# Fitting two helices to a Bacillus nucleotidyltransferase domain

How can a small protein cover exposed hydrophobic side chains while also satisfying the charges and polar loops around them? That is the problem posed by this site on a polymerase beta nucleotidyltransferase domain-containing protein from Bacillus.

Target: MQKHEKELRYIQTRLLNTPFVKVAYIFGSHARKEATSSSDYDIAIETTHISVGEFQWLWFQLMEELDGTGKVDAVHLNTLSNSELKRHILREGKLFAQRI

Starting binder, 86 residues: HLSIAEITANYLEMFKVGVIRLLQLLEELEEVEEELEEEGGEDEELKKKAKRIRNFIIRIKEMLIKNLERFLAAVEEEEERERRRQ

Modelled complex:
């Protein structure tokens, strides 16, 4: 299994095991199947009610668990105010994880 | 949509948490480098740990910059929306 596939499956499993995560989408180059070995993992996450600080710590944990070499760009959909980025995610994003 | 005050409060919270993590990592790096020096600079496990911490510090700095860019864009967008409603 290639490194990218292992890292994506790790992130997916990690999010599925995080109680405040509702749904996540992958977007950007990985969603377009244009990713290179240096591409970020662009992940948009909708959560239950948590602070932006709590979301920021999840982002740190994801990067640290990928041994500091993974480039994760996590977006908190609940508090995202940038309308251009939000529309881009809604248009291009693919379901990555969903908790029941 | 969020108000400018809410956008700013969210940004400041993210900035604070990011700085706290960065300071923790700098302290961890210092501890690892001191231990490495005590062992004569040859412990490969400590060398790897220091490199990982340095990489993560770089990632936190990149995240801080990205959060700032997103904050500034969000403020500009909301100011333009408010001007159009005048």
């Amino acid at each position: 299994m290639q490194k990218h596939e292992k890292e994506l499956r790790y992130i997916q499993t990690r999010l599925l095991n995080t109680p405040f995560v509702k749904v996540a989408y992958i977007f950007g180059s990985h969603a377009r199947k244009e990713a290179t070995s240096s591409s970020d993992y662009d992940i948009a996450i909708e959560t239950t009610h948590i602070s932006v600080g709590e979301f920021q710590w999840l982002w740190f944990q994801l990067m640290e668990e990928l041994d500091g070499t993974g480039k994760v760009d996590a977006v908190h959909l609940n508090t995202l105010s940038n309308s251009e980025l939000k529309r881009h995610i809604l248009r291009e994003g693919k379901l990555f994880a969903q908790r029941i | 949509h969020l108000s400018i005050a809410e956008i700013t409060a969210n940004y400041l919270e993210m900035f604070k948490v990011g700085v706290i993590r960065l300071l923790q990592l700098l302290e961890e790096l210092e501890e690892v480098e001191e231990e490495l020096e005590e062992e004569g600079g040859e412990d490969e496990e400590l060398k790897k740990k220091a490199k990982r911490i340095r990489n993560f510090i770089i990632r936190i700095k990149e995240m801080l910059i990205k959060n700032l860019e997103r904050f500034l864009a969000a403020v500009e967008e909301e100011e333009e929306r408010e001007r159009r409603r005048q």

Every structure and outcome here comes from computation, with nothing measured at the bench. Each mutant is made from the incumbent, the best design so far, and compared with it. Mutations are always in the binder, and the residues they touch belong to the target.

## 1. Arg21Lys + Ala74Ser

Arg21, in the binder's first helix, lies against target Trp57 and Phe60 and pairs with Glu64. Ala74, in the second, grazes Ser81. What do lysine and serine bring?

Prediction: Computed binding goes up, and this mutant becomes the incumbent. Lys21 keeps arginine's contacts, while Ser74 hydrogen-bonds to target Ser81. That bond may explain the gain, though neither mutation is tested alone.

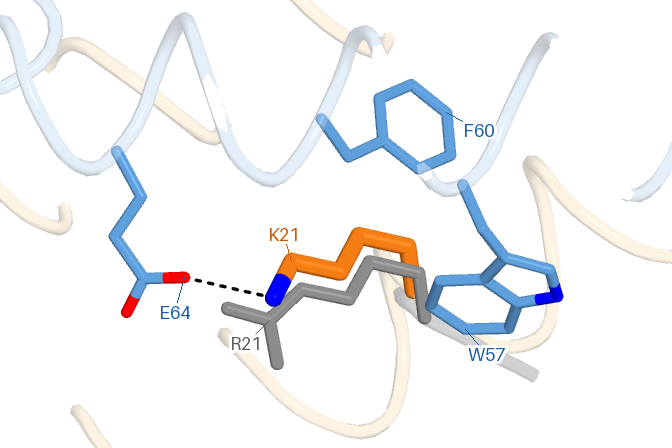
Arg21Lys beside target Trp57, Phe60 and Glu64, with the old side chain gray, the new one orange and the target's residues blue. Only one of the repeated predictions is pictured each time, with dashes for its possible hydrogen bonds; the text goes by what most predictions agree on, which may be fewer bonds.

## 2. Asn10Gln + Arg70Lys

Asn10 touches target Val52 and Thr79, while Arg70 brushes Ala74, Val75 and Leu85. Do such conservative swaps matter?

Prediction: The mutant is a poorer predicted binder. Gln10 retains only Val52, and Lys70 finds no lasting partner. The binder's hydrogen bond to Ser81 and salt bridge to Asp73 also disappear, suggesting a wider loosening.

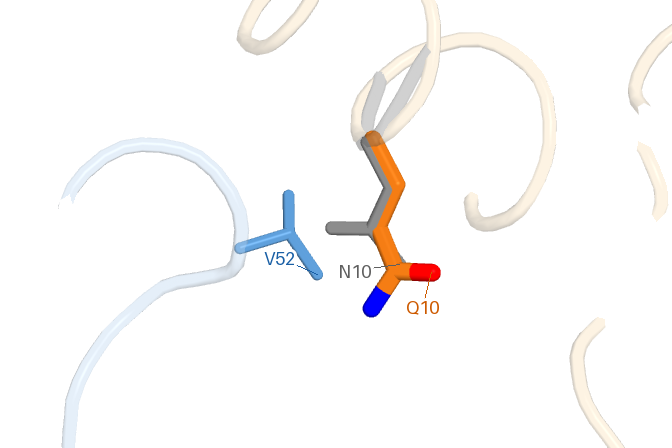
Asn10Gln near target Val52, with the old binder superposed on the new pose.

## 3. Lys21Asn + Arg52Gly

Lys21 spans target Trp57, Phe60 and Glu64, and Arg52 rests on Asp67. What if both become short and neutral?

Prediction: Predicted affinity decreases sharply, and no reliable pose emerges. Asparagine probably lacks the reach and charge for Glu64, and glycine may weaken the second helix.

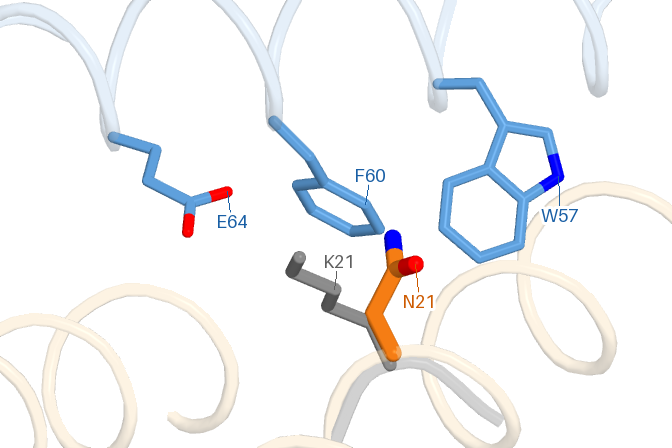
Lys21Asn, overlaid on the earlier pose, with target Trp57, Phe60 and Glu64.

## 4. Lys21Arg + Ser74Asp

Lys21 pairs with target Glu64, and Ser74 bonds to Ser81. How does the original arginine fare alongside an aspartate?

Prediction: This mutant is less likely to bind, by the model. Arg21 keeps lysine's partners, and Asp74 bonds to both Ser81 and Asn82, so the contacts do not explain the decline.

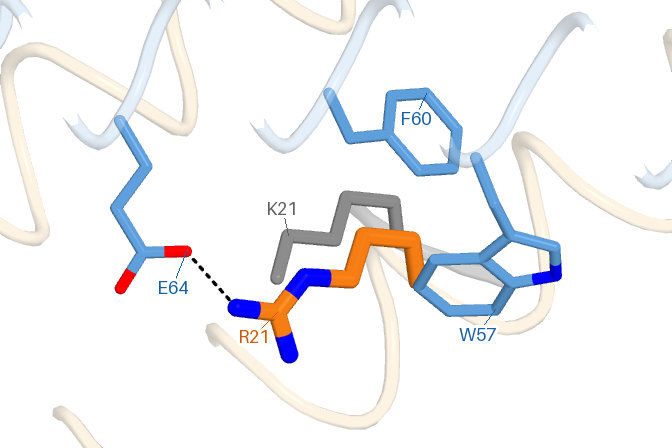
Lys21Arg among target Trp57, Phe60 and Glu64.

## 5. Gly18Leu + Phe56Gly

Gly18 just reaches target Phe60, while Phe56 covers Phe60, Met63 and Glu64. Can bulk move from one helix to the other?

Prediction: The pair is predicted to be strongly deleterious. Leu18 meets Gln56, but Gly56 holds nothing, and binder Met63 loses Gln56. Leucine apparently cannot replace the ring's hydrophobic cover from there.

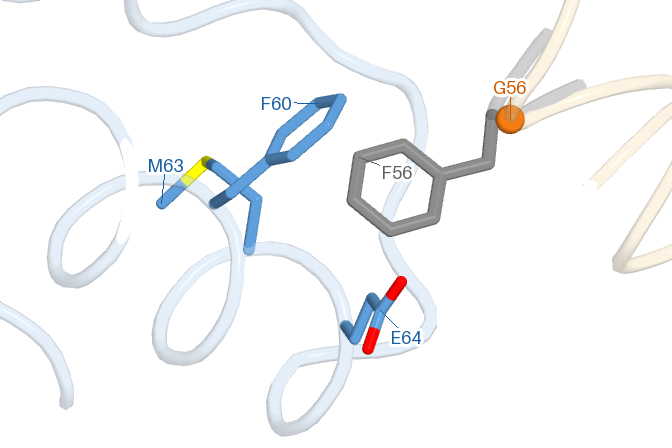
Phe56Gly opposite target Phe60, Met63 and Glu64.

## 6. Lys21Arg + Phe56Lys

Lys21 and Phe56 both touch target Phe60 and Glu64. What happens with a positive charge at each position?

Prediction: Computed binding goes down. Arg21 preserves the contacts, but Lys56 touches only Glu64, without a salt bridge. Uncovering target Phe60 and Met63 is a plausible cost, although arginine may contribute.

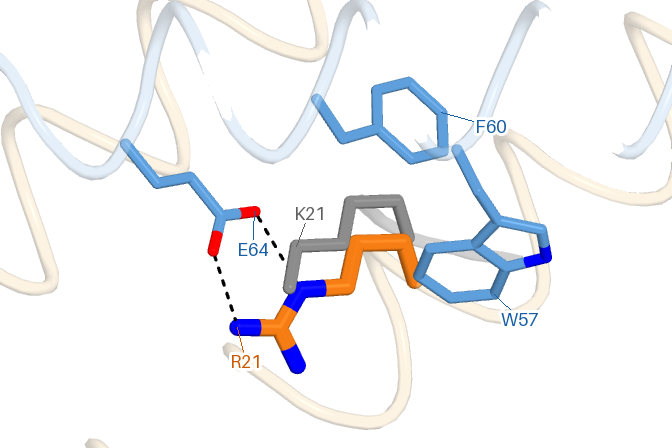
Lys21Arg facing target Trp57, Phe60 and Glu64.

## 7. Ile60Ala + Glu77Arg

Ile60 sits on target Phe60. Glu77 lies along Asn82, hydrogen-bonding to Ser83 and the backbone of Ser83 and Glu84. What follows from shrinking one and reversing the other's charge?

Prediction: The result is a much poorer predicted binder, in a shifted pose. Ala60 touches Trp57 and Phe60, while Arg77 has no stable contact. Arginine cannot accept hydrogen bonds as glutamate does, and the smaller alanine may let the helices slip.

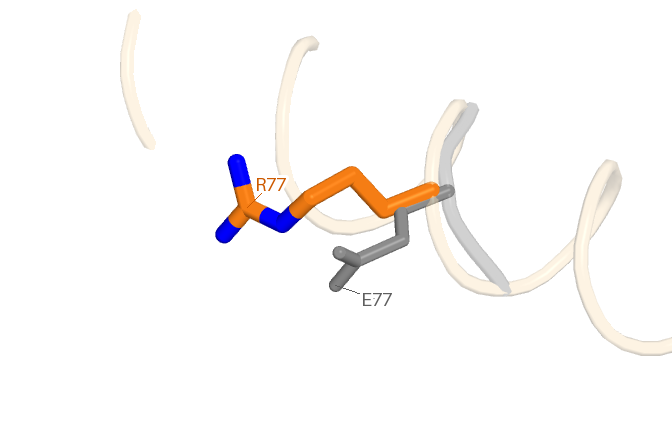
Glu77Arg, with the old binder superposed on the new pose and no target residue near enough to draw.

## 8. Met63Tyr + Ser74Glu

Binder Met63 lies on target Gln56 and Phe60, and Ser74 bonds to Ser81. What do larger polar side chains do?

Prediction: The pair is predicted to be neutral, so the incumbent stays. Tyr63 adds a hydrogen bond to Gln56, and Glu74 bonds to Ser81's side chain and backbone. Losses elsewhere, at target Ser51, Val52 and Phe60, may offset these gains.

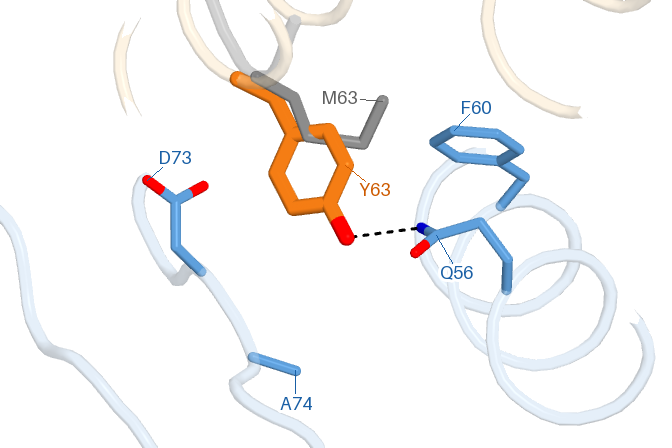
Met63Tyr with target Gln56, Phe60, Asp73 and Ala74.

## 9. Arg52Glu + Arg81Phe

Arg52 rests on target Asp67, and Arg81 hydrogen-bonds to Ser83. Do these outlying arginines count?

Prediction: Predicted affinity decreases. Glu52 only skims Asp67 and Gly68, and Phe81 makes no persistent contact. Repulsion from Asp67, the lost hydrogen bond, or both could be responsible.

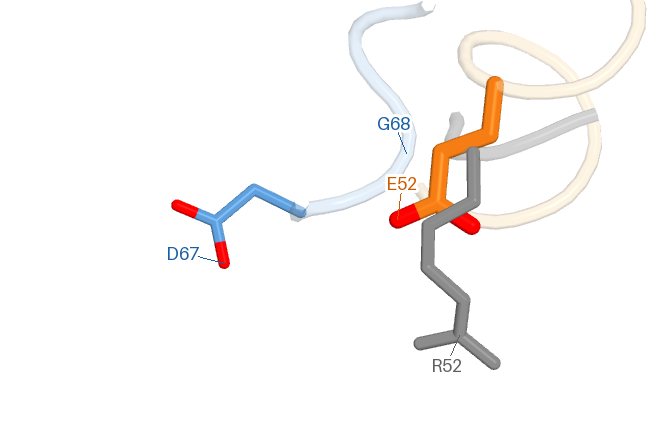
Arg52Glu near target Asp67 and Gly68.

## 10. Phe56Leu + Glu77Leu

Phe56 covers target Phe60, Met63 and Glu64, while Glu77 bonds to Ser83 and Glu84. Can leucine serve in both places?

Prediction: Computed binding is about level, and neither mutation is kept. Leu56 packs against Met63, Glu64 and Gly68, suggesting that aromaticity is optional. Leu77 gives up the hydrogen bonds but still touches Asn82, which may be enough here.

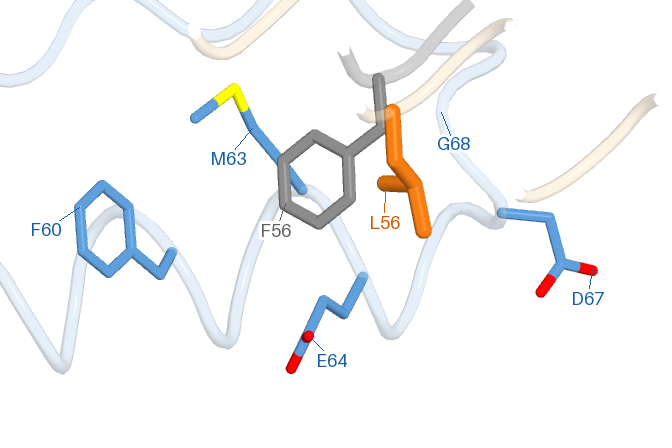
Phe56Leu amid target Phe60, Met63, Glu64 and Gly68.

## 11. Glu13Ala + Lys21Phe

Glu13 lies over target Val52 and hydrogen-bonds to Ser51 and the Gly53 backbone. Lys21 reaches across Trp57 and Phe60 to Glu64. How do nonpolar replacements fare?

Prediction: By the model, the mutant is far less likely to bind, and its placement is uncertain. Neither replacement can make the original polar contacts, so the first helix probably loses its anchors.

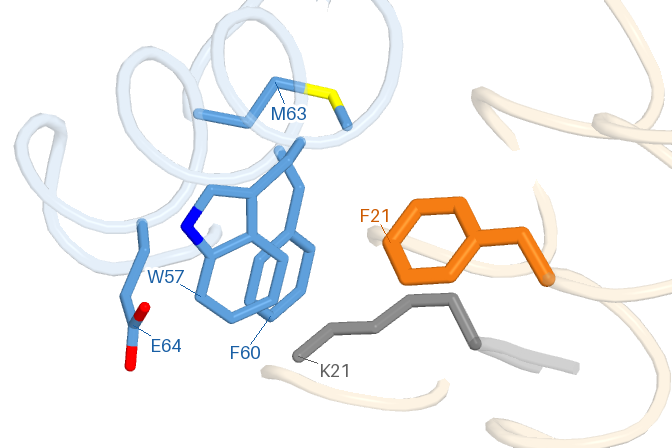
Lys21Phe with target Trp57, Phe60, Met63 and Glu64.

## 12. Arg70Ile + Glu77Trp

Arg70 lightly touches target Ala74, Val75 and Leu85, and Glu77 engages Asn82 through Glu84. Does hydrophobic bulk suit this region?

Prediction: The pair is predicted to be deleterious. Neither new side chain settles on the target, and binder Ile7 and Ser74 lose Ser81. These rigid shapes may fit the loop poorly.

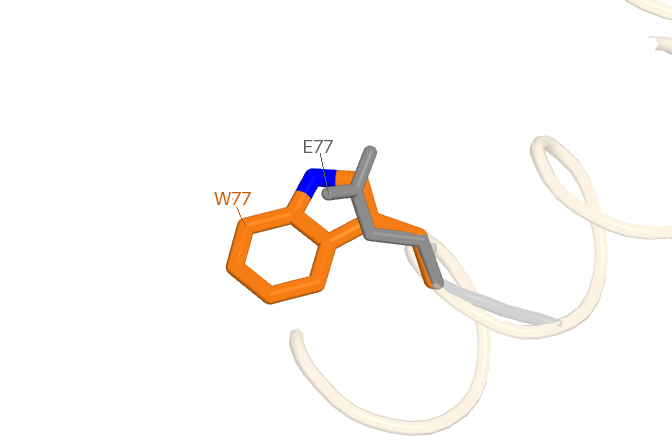
Glu77Trp, with the old binder superposed on the new pose and no target residue within drawing range.

## 13. Ala73Val + Glu77Val

Ala73 grazes target Asn82, beside Glu77's bonds to Ser83 and Glu84. What about valine at both?

Prediction: Computed binding falls. Neither valine keeps a steady contact, and binder Ile7 leaves Ser81. Val77 may be too short to rest on Asn82 as leucine does.

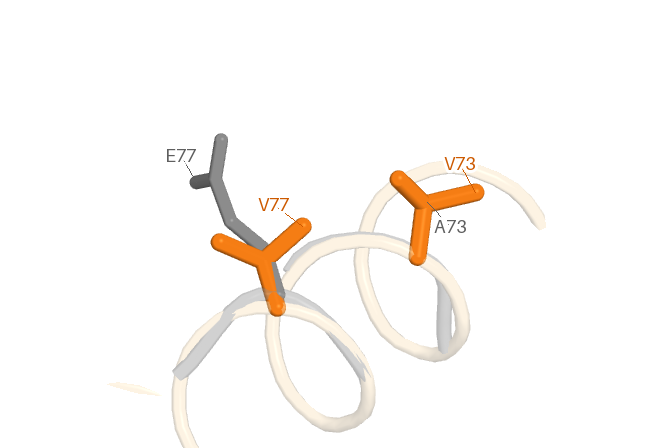
Glu77Val and Ala73Val, with the old binder superposed on the new pose and no target residue close enough to show.

## 14. Asn10Leu + Phe56Tyr

Asn10 touches target Val52 and Thr79, and Phe56 sits on Phe60, Met63 and Glu64. How much do a lost amide and an added hydroxyl matter?

Prediction: Predicted affinity decreases steeply, leaving no trustworthy pose. Burying tyrosine's hydroxyl could be costly, but Leu10 could equally be responsible, and there are no contacts to decide between them.

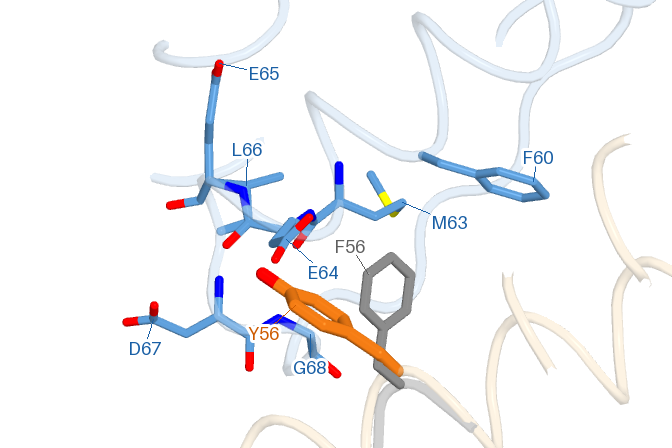
Phe56Tyr, overlaid on the earlier pose, with target Phe60 and Met63 through Gly68.

## 15. Val17Ala + Met63Tyr

Val17 nestles among target Gly53, Gln56, Trp57 and Phe60, and binder Met63 shares Gln56 and Phe60. What if one shrinks as the other grows?

Prediction: This is a poorer predicted binder. Tyr63 spreads to Trp59, Met63 and Asp73 and hydrogen-bonds to Gln56 and the Ala74 backbone, but Ala17 keeps only Gln56. Since tyrosine is tolerated in mutant 8, lost packing at 17 is the likelier cause.

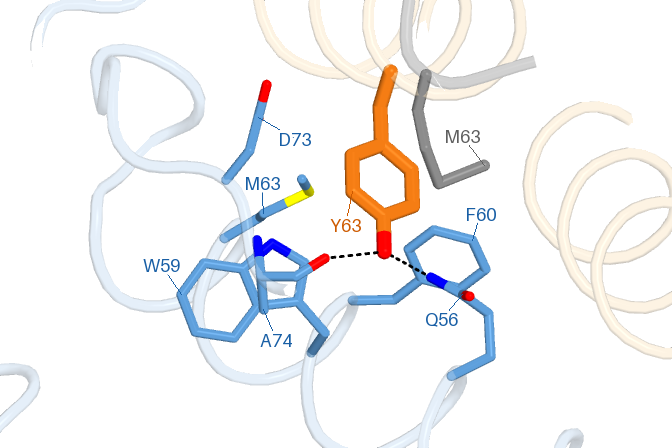
Met63Tyr among target Gln56, Trp59, Phe60, Met63, Asp73 and Ala74.

## 16. Glu13Met + Glu77Leu

Glu13 bonds to target Ser51 and Gly53, and Glu77 to Ser83 and Glu84. Can packing stand in for hydrogen bonds?

Prediction: Computed binding goes down. Met13 retains only Val52, and Leu77 only Asn82. Leu77 also appears in the neutral mutant 10, which points tentatively to the loss of Glu13.

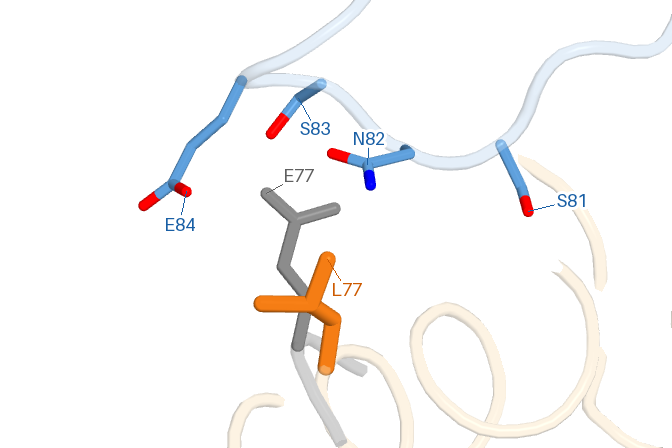
Glu77Leu beside target Ser81, Asn82, Ser83 and Glu84.

## 17. Met14Phe + Arg70Met

Met14 touches target Val52, while Arg70 skims Ala74, Val75 and Leu85. What do phenylalanine and methionine offer?

Prediction: Predicted affinity is essentially unchanged, and the incumbent stands. Phe14 adds Gln56, and Met70 meets Leu80 and Asn82. Binder Phe56 loses Phe60 and Glu77 loses Asn82, so the packing may simply be redistributed.

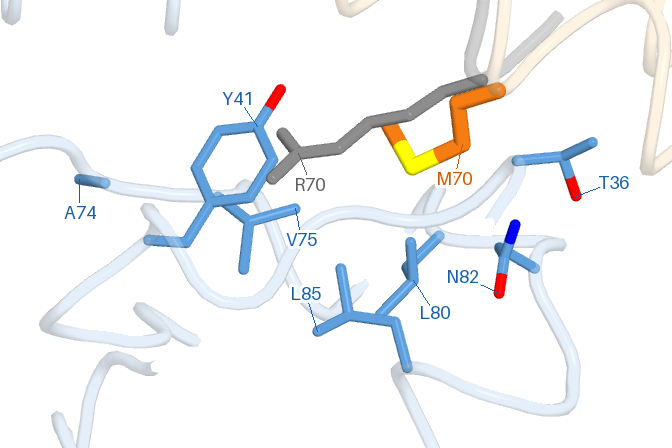
Arg70Met near target Ala74, Val75, Leu80, Asn82 and Leu85.

## 18. Leu2Phe + Ala73Val

Leu2, in the binder's N-terminal loop, rests on target Ser81, and Ala73 grazes Asn82. What happens when both grow?

Prediction: The mutant is more likely to bind, by the model, and becomes the incumbent. Phe2 extends across Thr79, Leu80 and Ser81, while Val73 still scarcely reaches Asn82. The ring's broader packing is the likelier source, though it is not tested alone.

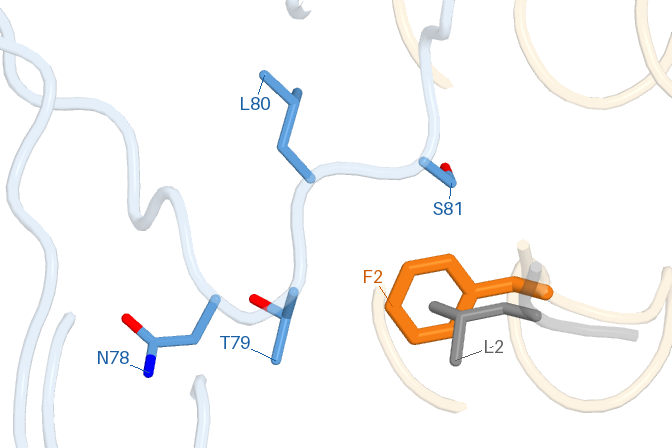
Leu2Phe against target Asn78, Thr79, Leu80 and Ser81.

## What does this target want?

The best design carries Leu2Phe + Arg21Lys + Ala73Val + Ala74Ser. It is a better predicted binder than the start, with a confidently modelled interface.

Final binder: HFSIAEITANYLEMFKVGVIKLLQLLEELEEVEEELEEEGGEDEELKKKAKRIRNFIIRIKEMLIKNLERFLVSVEEEEERERRRQ

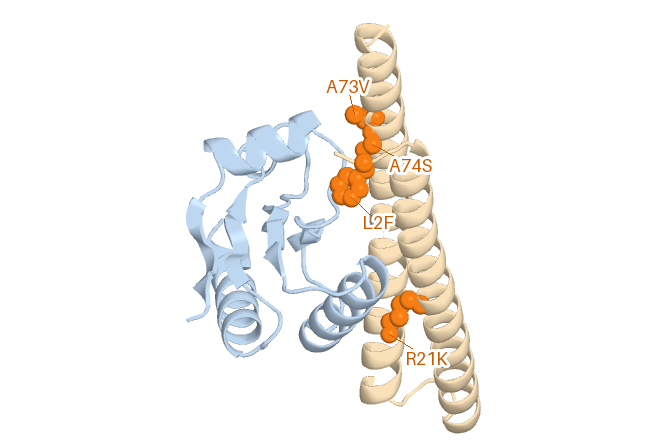
The final complex, target pale blue and binder pale orange, with side chains that differ from the start as orange spheres.

The predictions favor hydrophobic cover for the target helix bearing Trp57, Phe60 and Met63, supplied by binder Val17, Ile60, Met63 and phenylalanine or leucine at 56. Around that core, they favor lysine at 21 for target Glu64, glutamate at 13 for Ser51 and Gly53, and the retention of Asn10 and Arg52. Binder Arg59 and Lys66 also pair with target Asp73, though neither is varied.

At the target loop around Ser81, the favored combination is an aromatic ring at binder position 2, serine at 74 and glutamate at 77, where leucine is sometimes tolerated.

With the caution that every mutation comes paired, the predictions argue against shrinking 17 or 60, removing the charge at 13 or 21, placing glycine, lysine or tyrosine at 56, and placing arginine, tryptophan or valine at 77. Extra contacts alone do not ensure better computed binding, especially when others are lost in exchange.